# Mutations in a minibinder against Streptomyces translationally-controlled tumor protein

The target is translationally-controlled tumor protein from Streptomyces.

Target sequence, possibly a single domain: MIVYYDIFSGDEMVSDGFPLKETGPFLEVECQMIPDGGSMATGQADEMQTVVNDVVRAHRLEQTTLHKKEYVTHLRTYVKSLEKAVQERGDQDMQEWNAAMTKATKEIVDSFEDWEFYVGESNDPNAMVVLLGMREDDTSFIRVFKDGLKTKA

Starting binder sequence: SLEEFVGVLERIYDAESAEERERAVDEALRMLRAGDRESLERAREAVAELRAEYEGKAPPSHMRAARFIAEVIEVNLQ

Backbone model:
């Protein structure tokens, strides 16, 4: 199992223990809702069980609520930091990278109300904000910026 | 009551902000916690009916929040 970590925080983000695919600048991960653990008594107030996203639990992601302005501010700063990291790697055409990221970030912001937001375990304010969305078939998926990830083997 | 629960579900679908949506989700969960098995079975039917009514009419985030409620009900009926 390969775990992908945030390049800035070192937090776990996603892994190939779940179905992955690249979509432009993104890596997308298919999710399932699973019981939040433990046995429970049916219909009793103190024993009611909730559900959790399997990828979120596996990698200890934490849900956060953001206003659009807060997210846009973070995203702008995050993309600048990511641009610097990608440029230092020296393995991509930065003009093409920036064009792709401009399109990608506009798409997210234009569809802001469609996303739920998660952060890594450390709650590092400089880390990637993880997106949770829904497919047309009512299944959930996580979306992350692939260039903001690293592996440790 | 079931009528109150349906009203809360409608607030999930009609929410104008993430904060409003999350408050409605929390209220729905509180109502489910207070109920017995029969109440959960009736809630399951109400959720299915409202989902059918709102399909294609609410944003994906709202549909997902309502789906979360459906999943909680299913887990607690099994």

All structures and binding effects described here are computed predictions, not measurements.

## E19A+L40A

Given E19A+L40A, binding is expected to diminish relative to the starting binder, which remains the incumbent. The mutations remove a charge from binder helix 2 and a hydrophobic side chain from helix 3. Neither sequence has a reliable placement on the target, so contacts cannot explain the decline.

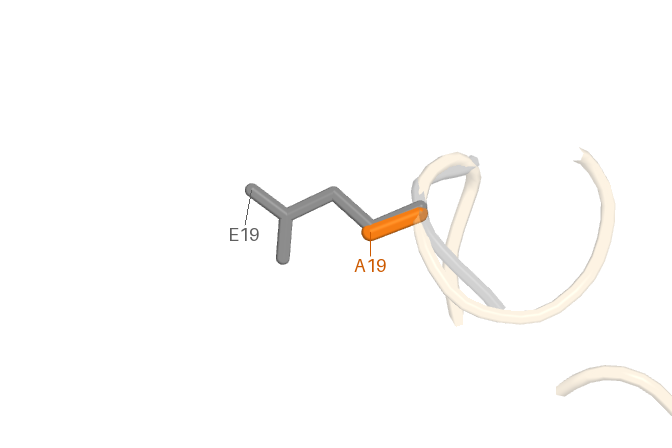
E19A, with the earlier binder laid onto the new pose, the old side chain gray and the new one orange; target residues, blue in other close-ups, are too distant to appear. Only one of the repeated predictions is pictured each time, with dashes for its possible hydrogen bonds; a bond that most other predictions lack is treated as absent in the text.

## E19N+N76L

Introduced into the starting binder, E19N+N76L is a predicted setback and is dropped. Binder Glu19 in helix 2 becomes a neutral amide, while Asn76 in helix 4 loses its hydrogen-bonding side chain. The binding mode stays uncertain, leaving the cause open.

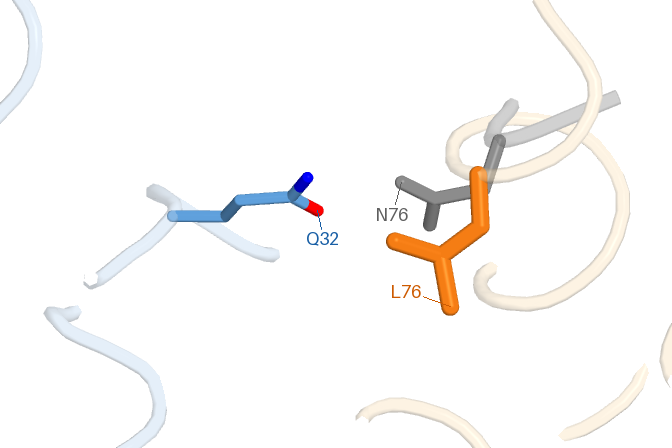
N76L near target Gln32, with the earlier binder laid onto the new pose.

## E19D+F68G

With E19D+F68G applied, predicted binding is reduced, and the incumbent stands. Aspartate shortens the acid at binder position 19, and glycine removes an aromatic ring from helix 4. Both tend to destabilize helices, but there is no dependable complex in which to examine their effects.

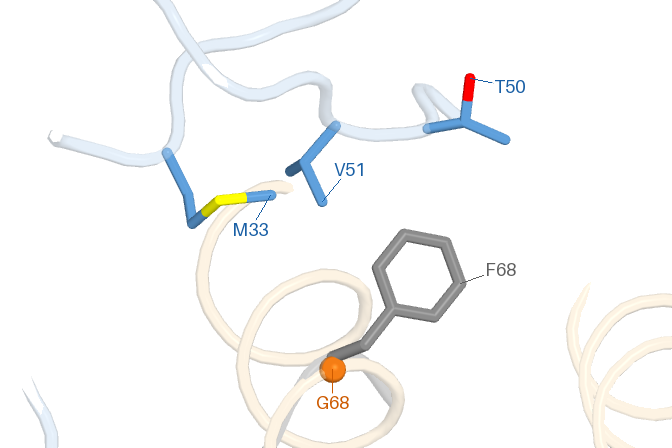
F68G beside target Met33, Thr50 and Val51.

## E55R+R67K

Judged against the incumbent, the E55R+R67K design has a firmer modelled hold on the target and takes its place. The binder now adopts a well-defined position. Its Lys67, in helix 4, rests against target Asp138 and hydrogen-bonds to that residue's backbone. Binder Arg55, in a loop, has no persistent partner, although replacing an acid with a base may suit the acidic target loop from Glu136 to Asp138. Neither mutation can be credited alone.

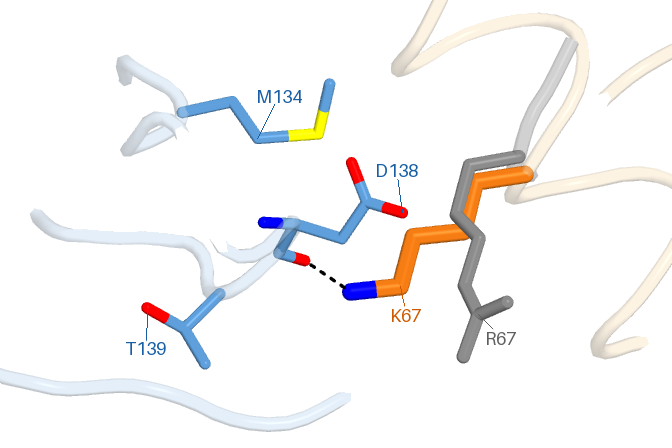
R67K beside target Met134, Asp138 and Thr139.

## F68A+N76D

Given F68A+N76D, binding is expected to fall sharply, and the pair is discarded. In helix 4 of the incumbent, Phe68 lies against target Met33 and Val51, while Asn76 contacts target Met48 and Gln49 and hydrogen-bonds to the Gln49 backbone. The new design has no reliable placement. Alanine removes the ring, and aspartate cannot donate a hydrogen bond as an amide does; either change could contribute.

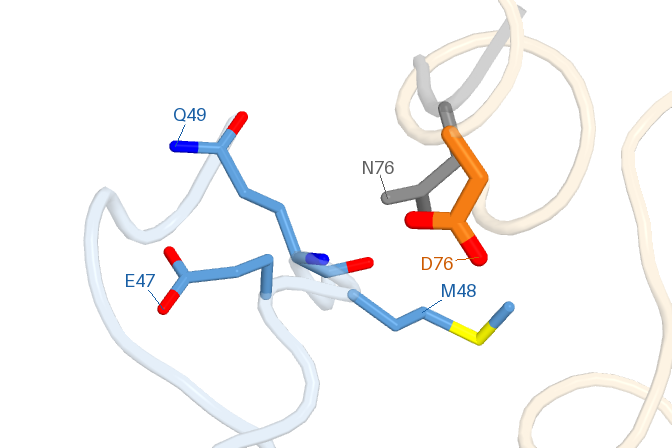
N76D near target Glu47, Met48 and Gln49, with the variant laid onto the earlier pose.

## F68K

Introduced alone, F68K is predicted to be roughly neutral for binding and is not carried forward. Binder Lys68 keeps no lasting contact where the ring met target Met33 and Val51, and binder Ser61 loses its hydrogen bond to the target Glu113 backbone. Neither interaction seems essential here. This casts suspicion on N76D in the preceding design, although alanine and lysine need not behave alike.

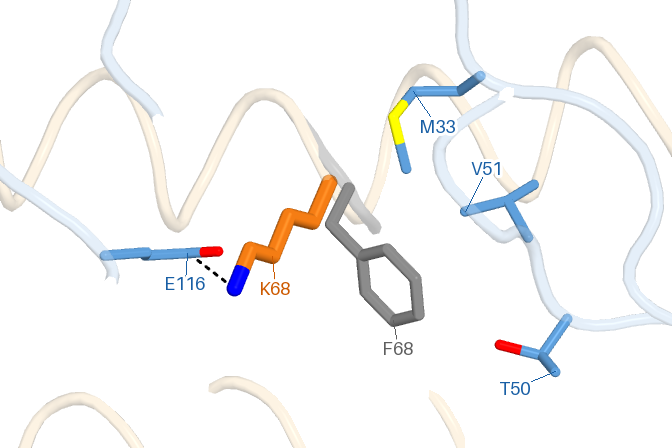
F68K among target Met33, Thr50, Val51 and Glu116.

## K67R+N76H

With K67R+N76H applied, computed binding is greatly reduced, and the incumbent stays. The complex becomes uncertain, so the backbone hydrogen bonds from binder Lys67 to target Asp138 and from binder Asn76 to target Gln49 have no clear successors. Arginine restores the starting residue, and histidine puts a ring in place of a compact amide. Sensitivity at position 76 is again plausible, but is not isolated.

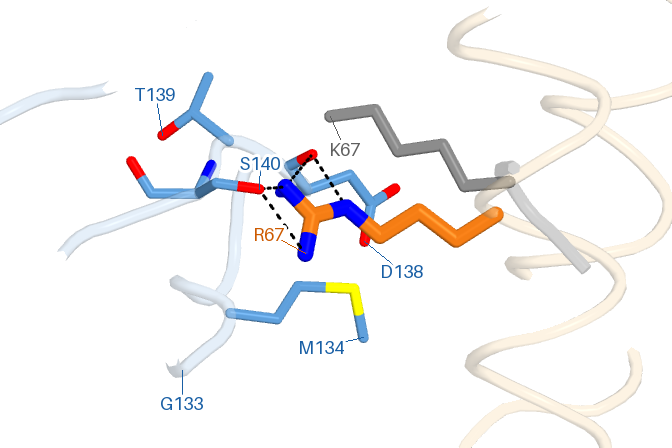
K67R near target Gly133, Met134, Asp138 and Ser140.

## K67N+E71M

Against the incumbent, the modelled hold of K67N+E71M is about as firm, and the pair is not adopted. Binder Asn67 only grazes target Met134 and Asp138, without the backbone hydrogen bond that lysine makes. One turn along helix 4, Met71 meets target Met33 and Val51 just as glutamate does. Binder Ser61 also loses its bond to target Glu113. The two mutations may each matter little, or they may offset each other.

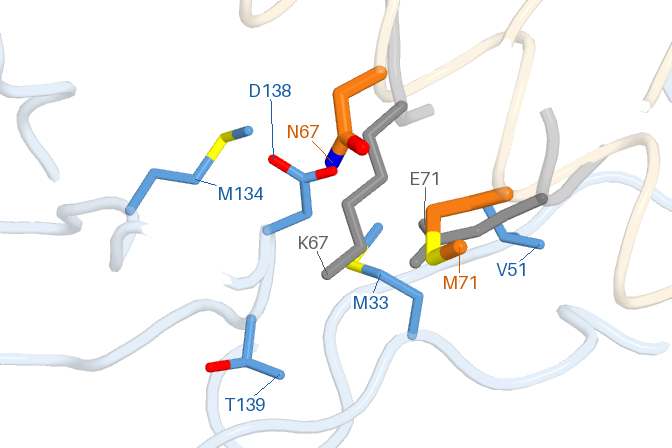
K67N+E71M with target Met33, Val51, Met134 and Asp138.

## R51T+R64E

Given R51T+R64E, much weaker binding is expected, and the design is set aside. In the incumbent, Arg51 of helix 3 forms a salt bridge with target Asp138. Binder Arg64, in helix 4, pairs with target Glu116, hydrogen-bonds to the Asp114 backbone and lies along Leu132, Gly133 and Met134. Without these arginines the binder has no settled position. Removing both salt bridges while bringing an acid toward target Glu116 probably spoils the charge match.

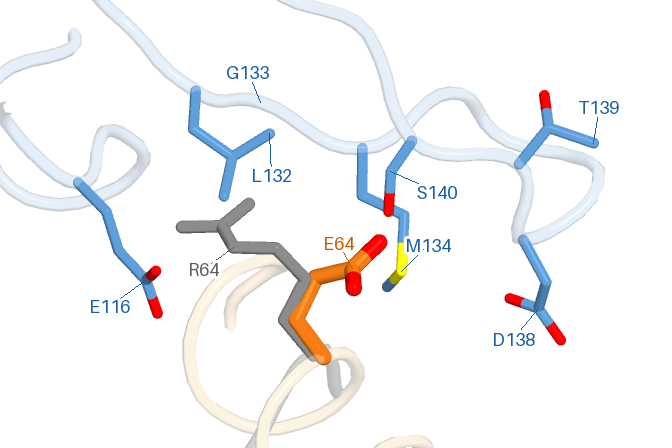
R64E near target Glu116, Leu132, Gly133 and Met134, with the variant laid onto the earlier pose.

## M63R

Introduced into helix 4, M63R is a large predicted improvement and gives a new incumbent. Binder Met63 only brushes target Met134. Arg63 lies against Met134 and Asp138, forms a salt bridge with Asp138 and hydrogen-bonds to the target Arg135 backbone. Arginine appears to suit this site because its aliphatic stem can cover methionine while its charged tip reaches the polar groups beyond. Binder Lys67 also gains contact with Met134. The gain comes despite binder Ser61 losing its bond to target Glu113 and binder Phe68 leaving target Met33.

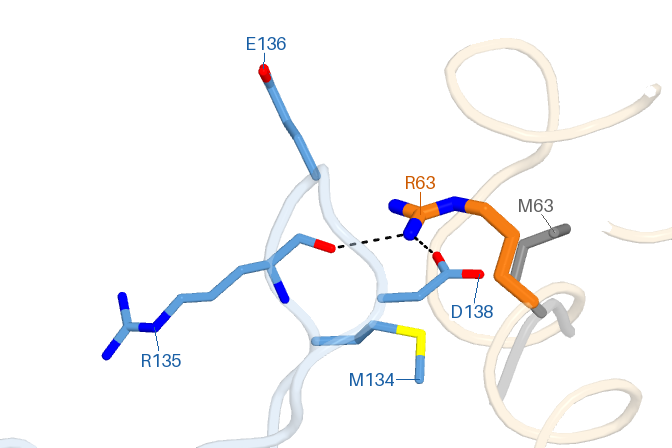
M63R beside target Met134, Arg135, Glu136 and Asp138.

## R63Q

With R63Q applied, predicted binding drops steeply, so arginine is retained. Binder Gln63 makes only marginal contact with target Met134 and loses both the Asp138 salt bridge and the Arg135 backbone bond. Added contact between binder Lys67 and target Asp138 does not compensate. Polarity alone seems insufficient without the reach and charge of arginine.

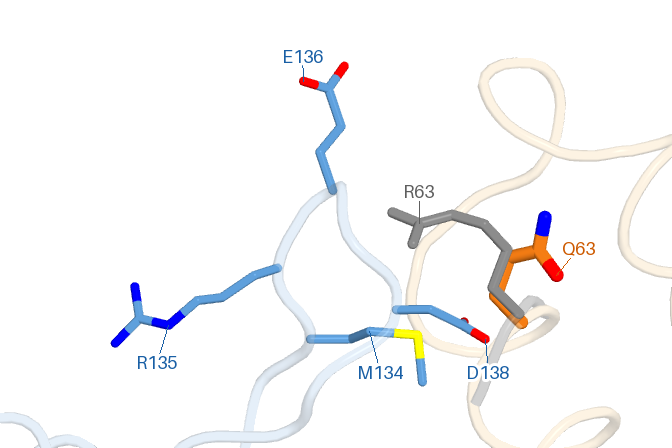
R63Q beside target Met134, Arg135, Glu136 and Asp138.

## K67I

Judged against the incumbent, K67I has a looser modelled hold and is not kept. Binder Ile67 touches target Met134 and Asp138, but its side chain cannot reproduce lysine's hydrogen bond to the Asp138 backbone. Nearby, binder Arg63 loses its bond to the target Arg135 backbone and its close packing with Asp138. Since K67N+E71M tolerates losing the lysine, disturbance of Arg63 by the β-branched isoleucine may be the greater cost.

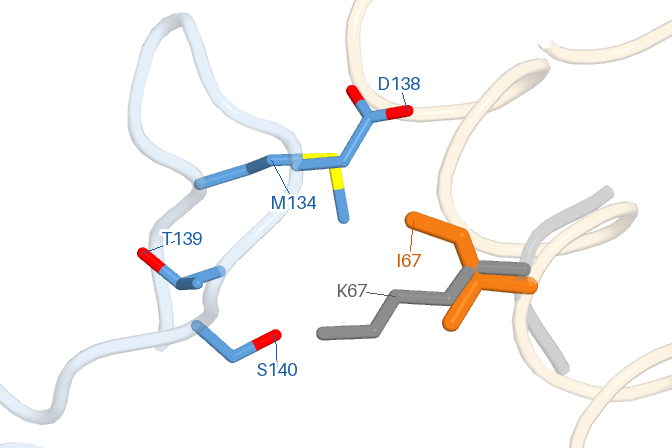
K67I near target Met134, Asp138, Thr139 and Ser140.

## V75P

Given V75P, binding is expected to be severely diminished, and valine stays. Binder Val75 nestles against target Pro35, Gln49 and Val51, whereas the proline design cannot be placed reliably. Proline lacks the backbone NH needed for helical hydrogen bonding, so it probably distorts the end of helix 4, including the neighboring Asn76.

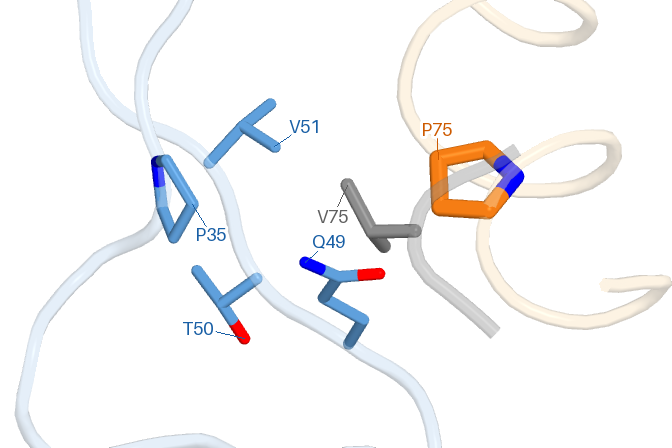
V75P among target Pro35, Gln49, Thr50 and Val51.

## E71S

Introduced into the incumbent, E71S is a predicted improvement and is carried forward. Binder Glu71 at this stage touches only target Met33, while Ser71 meets both Met33 and Val51. Binder Val72 also reaches target Val51, and binder Lys67 gains a hydrogen bond to target Ser140. A small, uncharged side chain may let helix 4 settle more closely onto this hydrophobic patch. Size could matter as well as charge, since methionine here, paired with K67N, brings no gain.

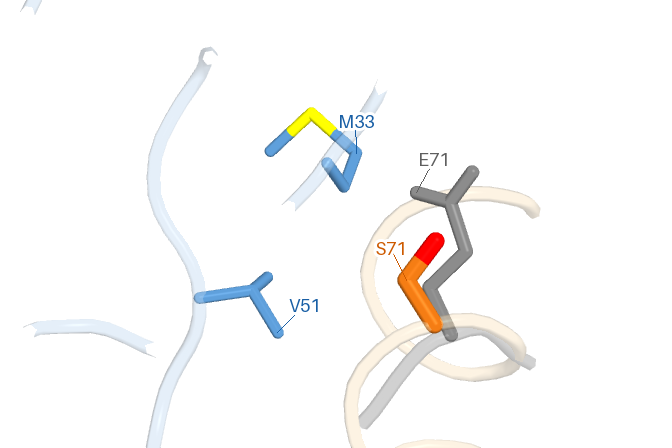
E71S facing target Met33 and Val51.

## R33H+R51Y

With R33H+R51Y applied, computed binding is much reduced, and neither mutation is kept. In binder helix 2, His33 preserves arginine's contact with target Met48. Binder Tyr51 trades a salt bridge to target Asp138 for a hydrogen bond and packing. Binder Arg55 shifts its packing from target Asp137 to Asp138, and binder Arg63 loses its Arg135 backbone bond and its packing with Asp138, although binder Phe68 regains target Met33. Disruption of the arginines around Asp138 is a likely cause, but a cost from R33H cannot be excluded.

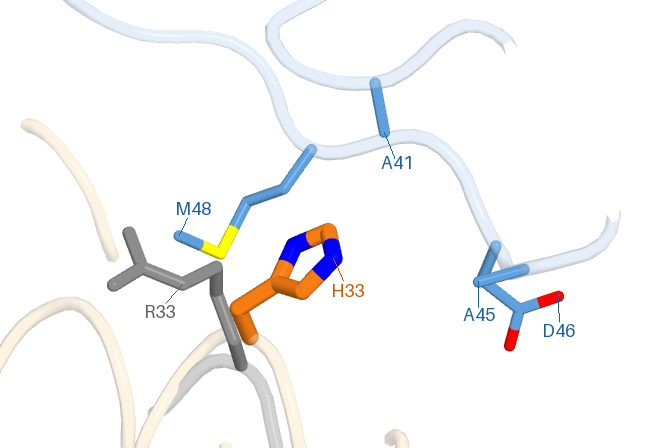
R33H near target Ala41, Ala45, Asp46 and Met48.

## A52R+R63D

Compared with the incumbent, A52R+R63D has a far looser predicted hold and is rejected. Binder position 52, in helix 3, makes no lasting contact as either alanine or arginine. Binder Asp63 gives up the arginine's interactions with target Met134, Arg135 and Asp138 and sets a negative charge beside Asp138. Binder Arg55 also loses its contact with target Asp137 and its salt bridge to Asp138. These changes point to position 63, in agreement with R63Q, although the two mutations are not separated.

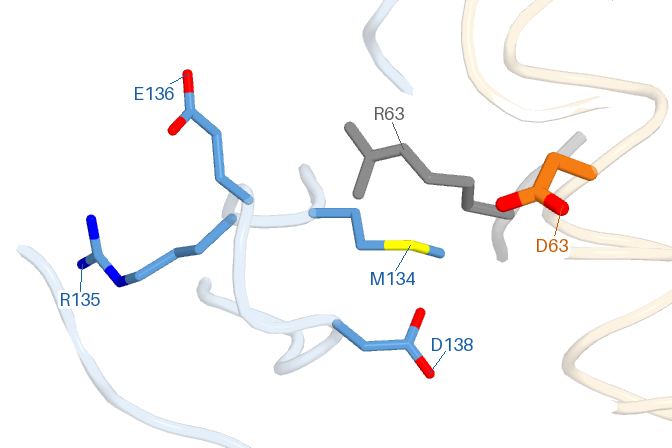
R63D beside target Met134, Arg135, Glu136 and Asp138.

## R64L+K67Y

Given R64L+K67Y, binding is expected to improve, and the design becomes the incumbent. Binder Leu64 forfeits the salt bridge to target Glu116 and the bond to the Asp114 backbone, but extends its packing from Glu116 and Met134 to include Leu132 and Gly133. Binder Tyr67 gives up hydrogen bonds to target Asp138 and Ser140 and spans target Met33 and Met134.

Elsewhere, binder Leu29 moves from target Met48 to Met40, which binder Arg33 now also touches. Packing against target Asp138 passes from binder Arg63 to Arg55, yet Arg63 keeps its salt bridge and the backbone bond lost with K67I. Broader hydrophobic contact plausibly outweighs the lost polar bonds, with credit belonging to the pair.

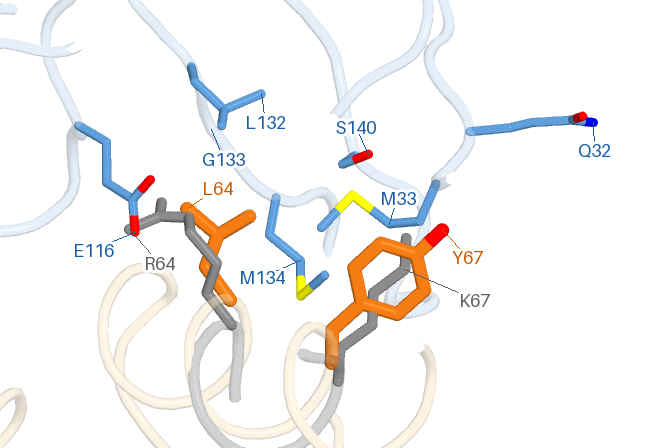
R64L+K67Y with target Met33, Glu116, Leu132, Gly133 and Met134.

## Final design: E55R+M63R+R64L+R67Y+E71S

The best design overall carries these mutations relative to the starting binder, with position 67 reaching tyrosine by way of lysine. It is predicted to bind far better than the start, through a confidently modelled interface.

Final binder sequence: SLEEFVGVLERIYDAESAEERERAVDEALRMLRAGDRESLERAREAVAELRAEYRGKAPPSHRLAAYFIASVIEVNLQ

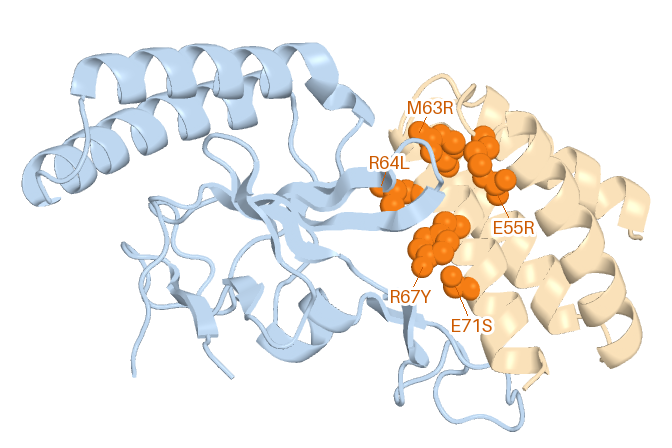
The final complex, with the target pale blue, the binder pale orange and side chains that differ from the start as orange spheres.

## What the predictions favor

The predictions favor long, positive side chains around target Asp138, supplied by binder Arg51, Arg55 and Arg63. The evidence is clearest for Arg63, which also bonds to the target Arg135 backbone and far outperforms methionine and glutamine.

Binder helix 4 carries most of the remaining interface, mainly through packing. Leu64 and Tyr67, favored as a pair, cover target Leu132, Met134 and Met33. A small, neutral Ser71 joins Phe68, Val72 and Val75 around target Val51, although Phe68 appears replaceable in an earlier design. Binder Asn76 provides an amide for the target Gln49 backbone. From the other helices, binder Leu29, Leu32, Arg33 and Leu40 together cover target Met40 and Met48.

The predictions disfavor an acid at binder position 63, neighboring changes that dislodge Arg63 from the target backbone, and proline at position 75. On the evidence of paired mutations only, they also argue against an acid at position 64 and against replacing binder Arg51 or Asn76.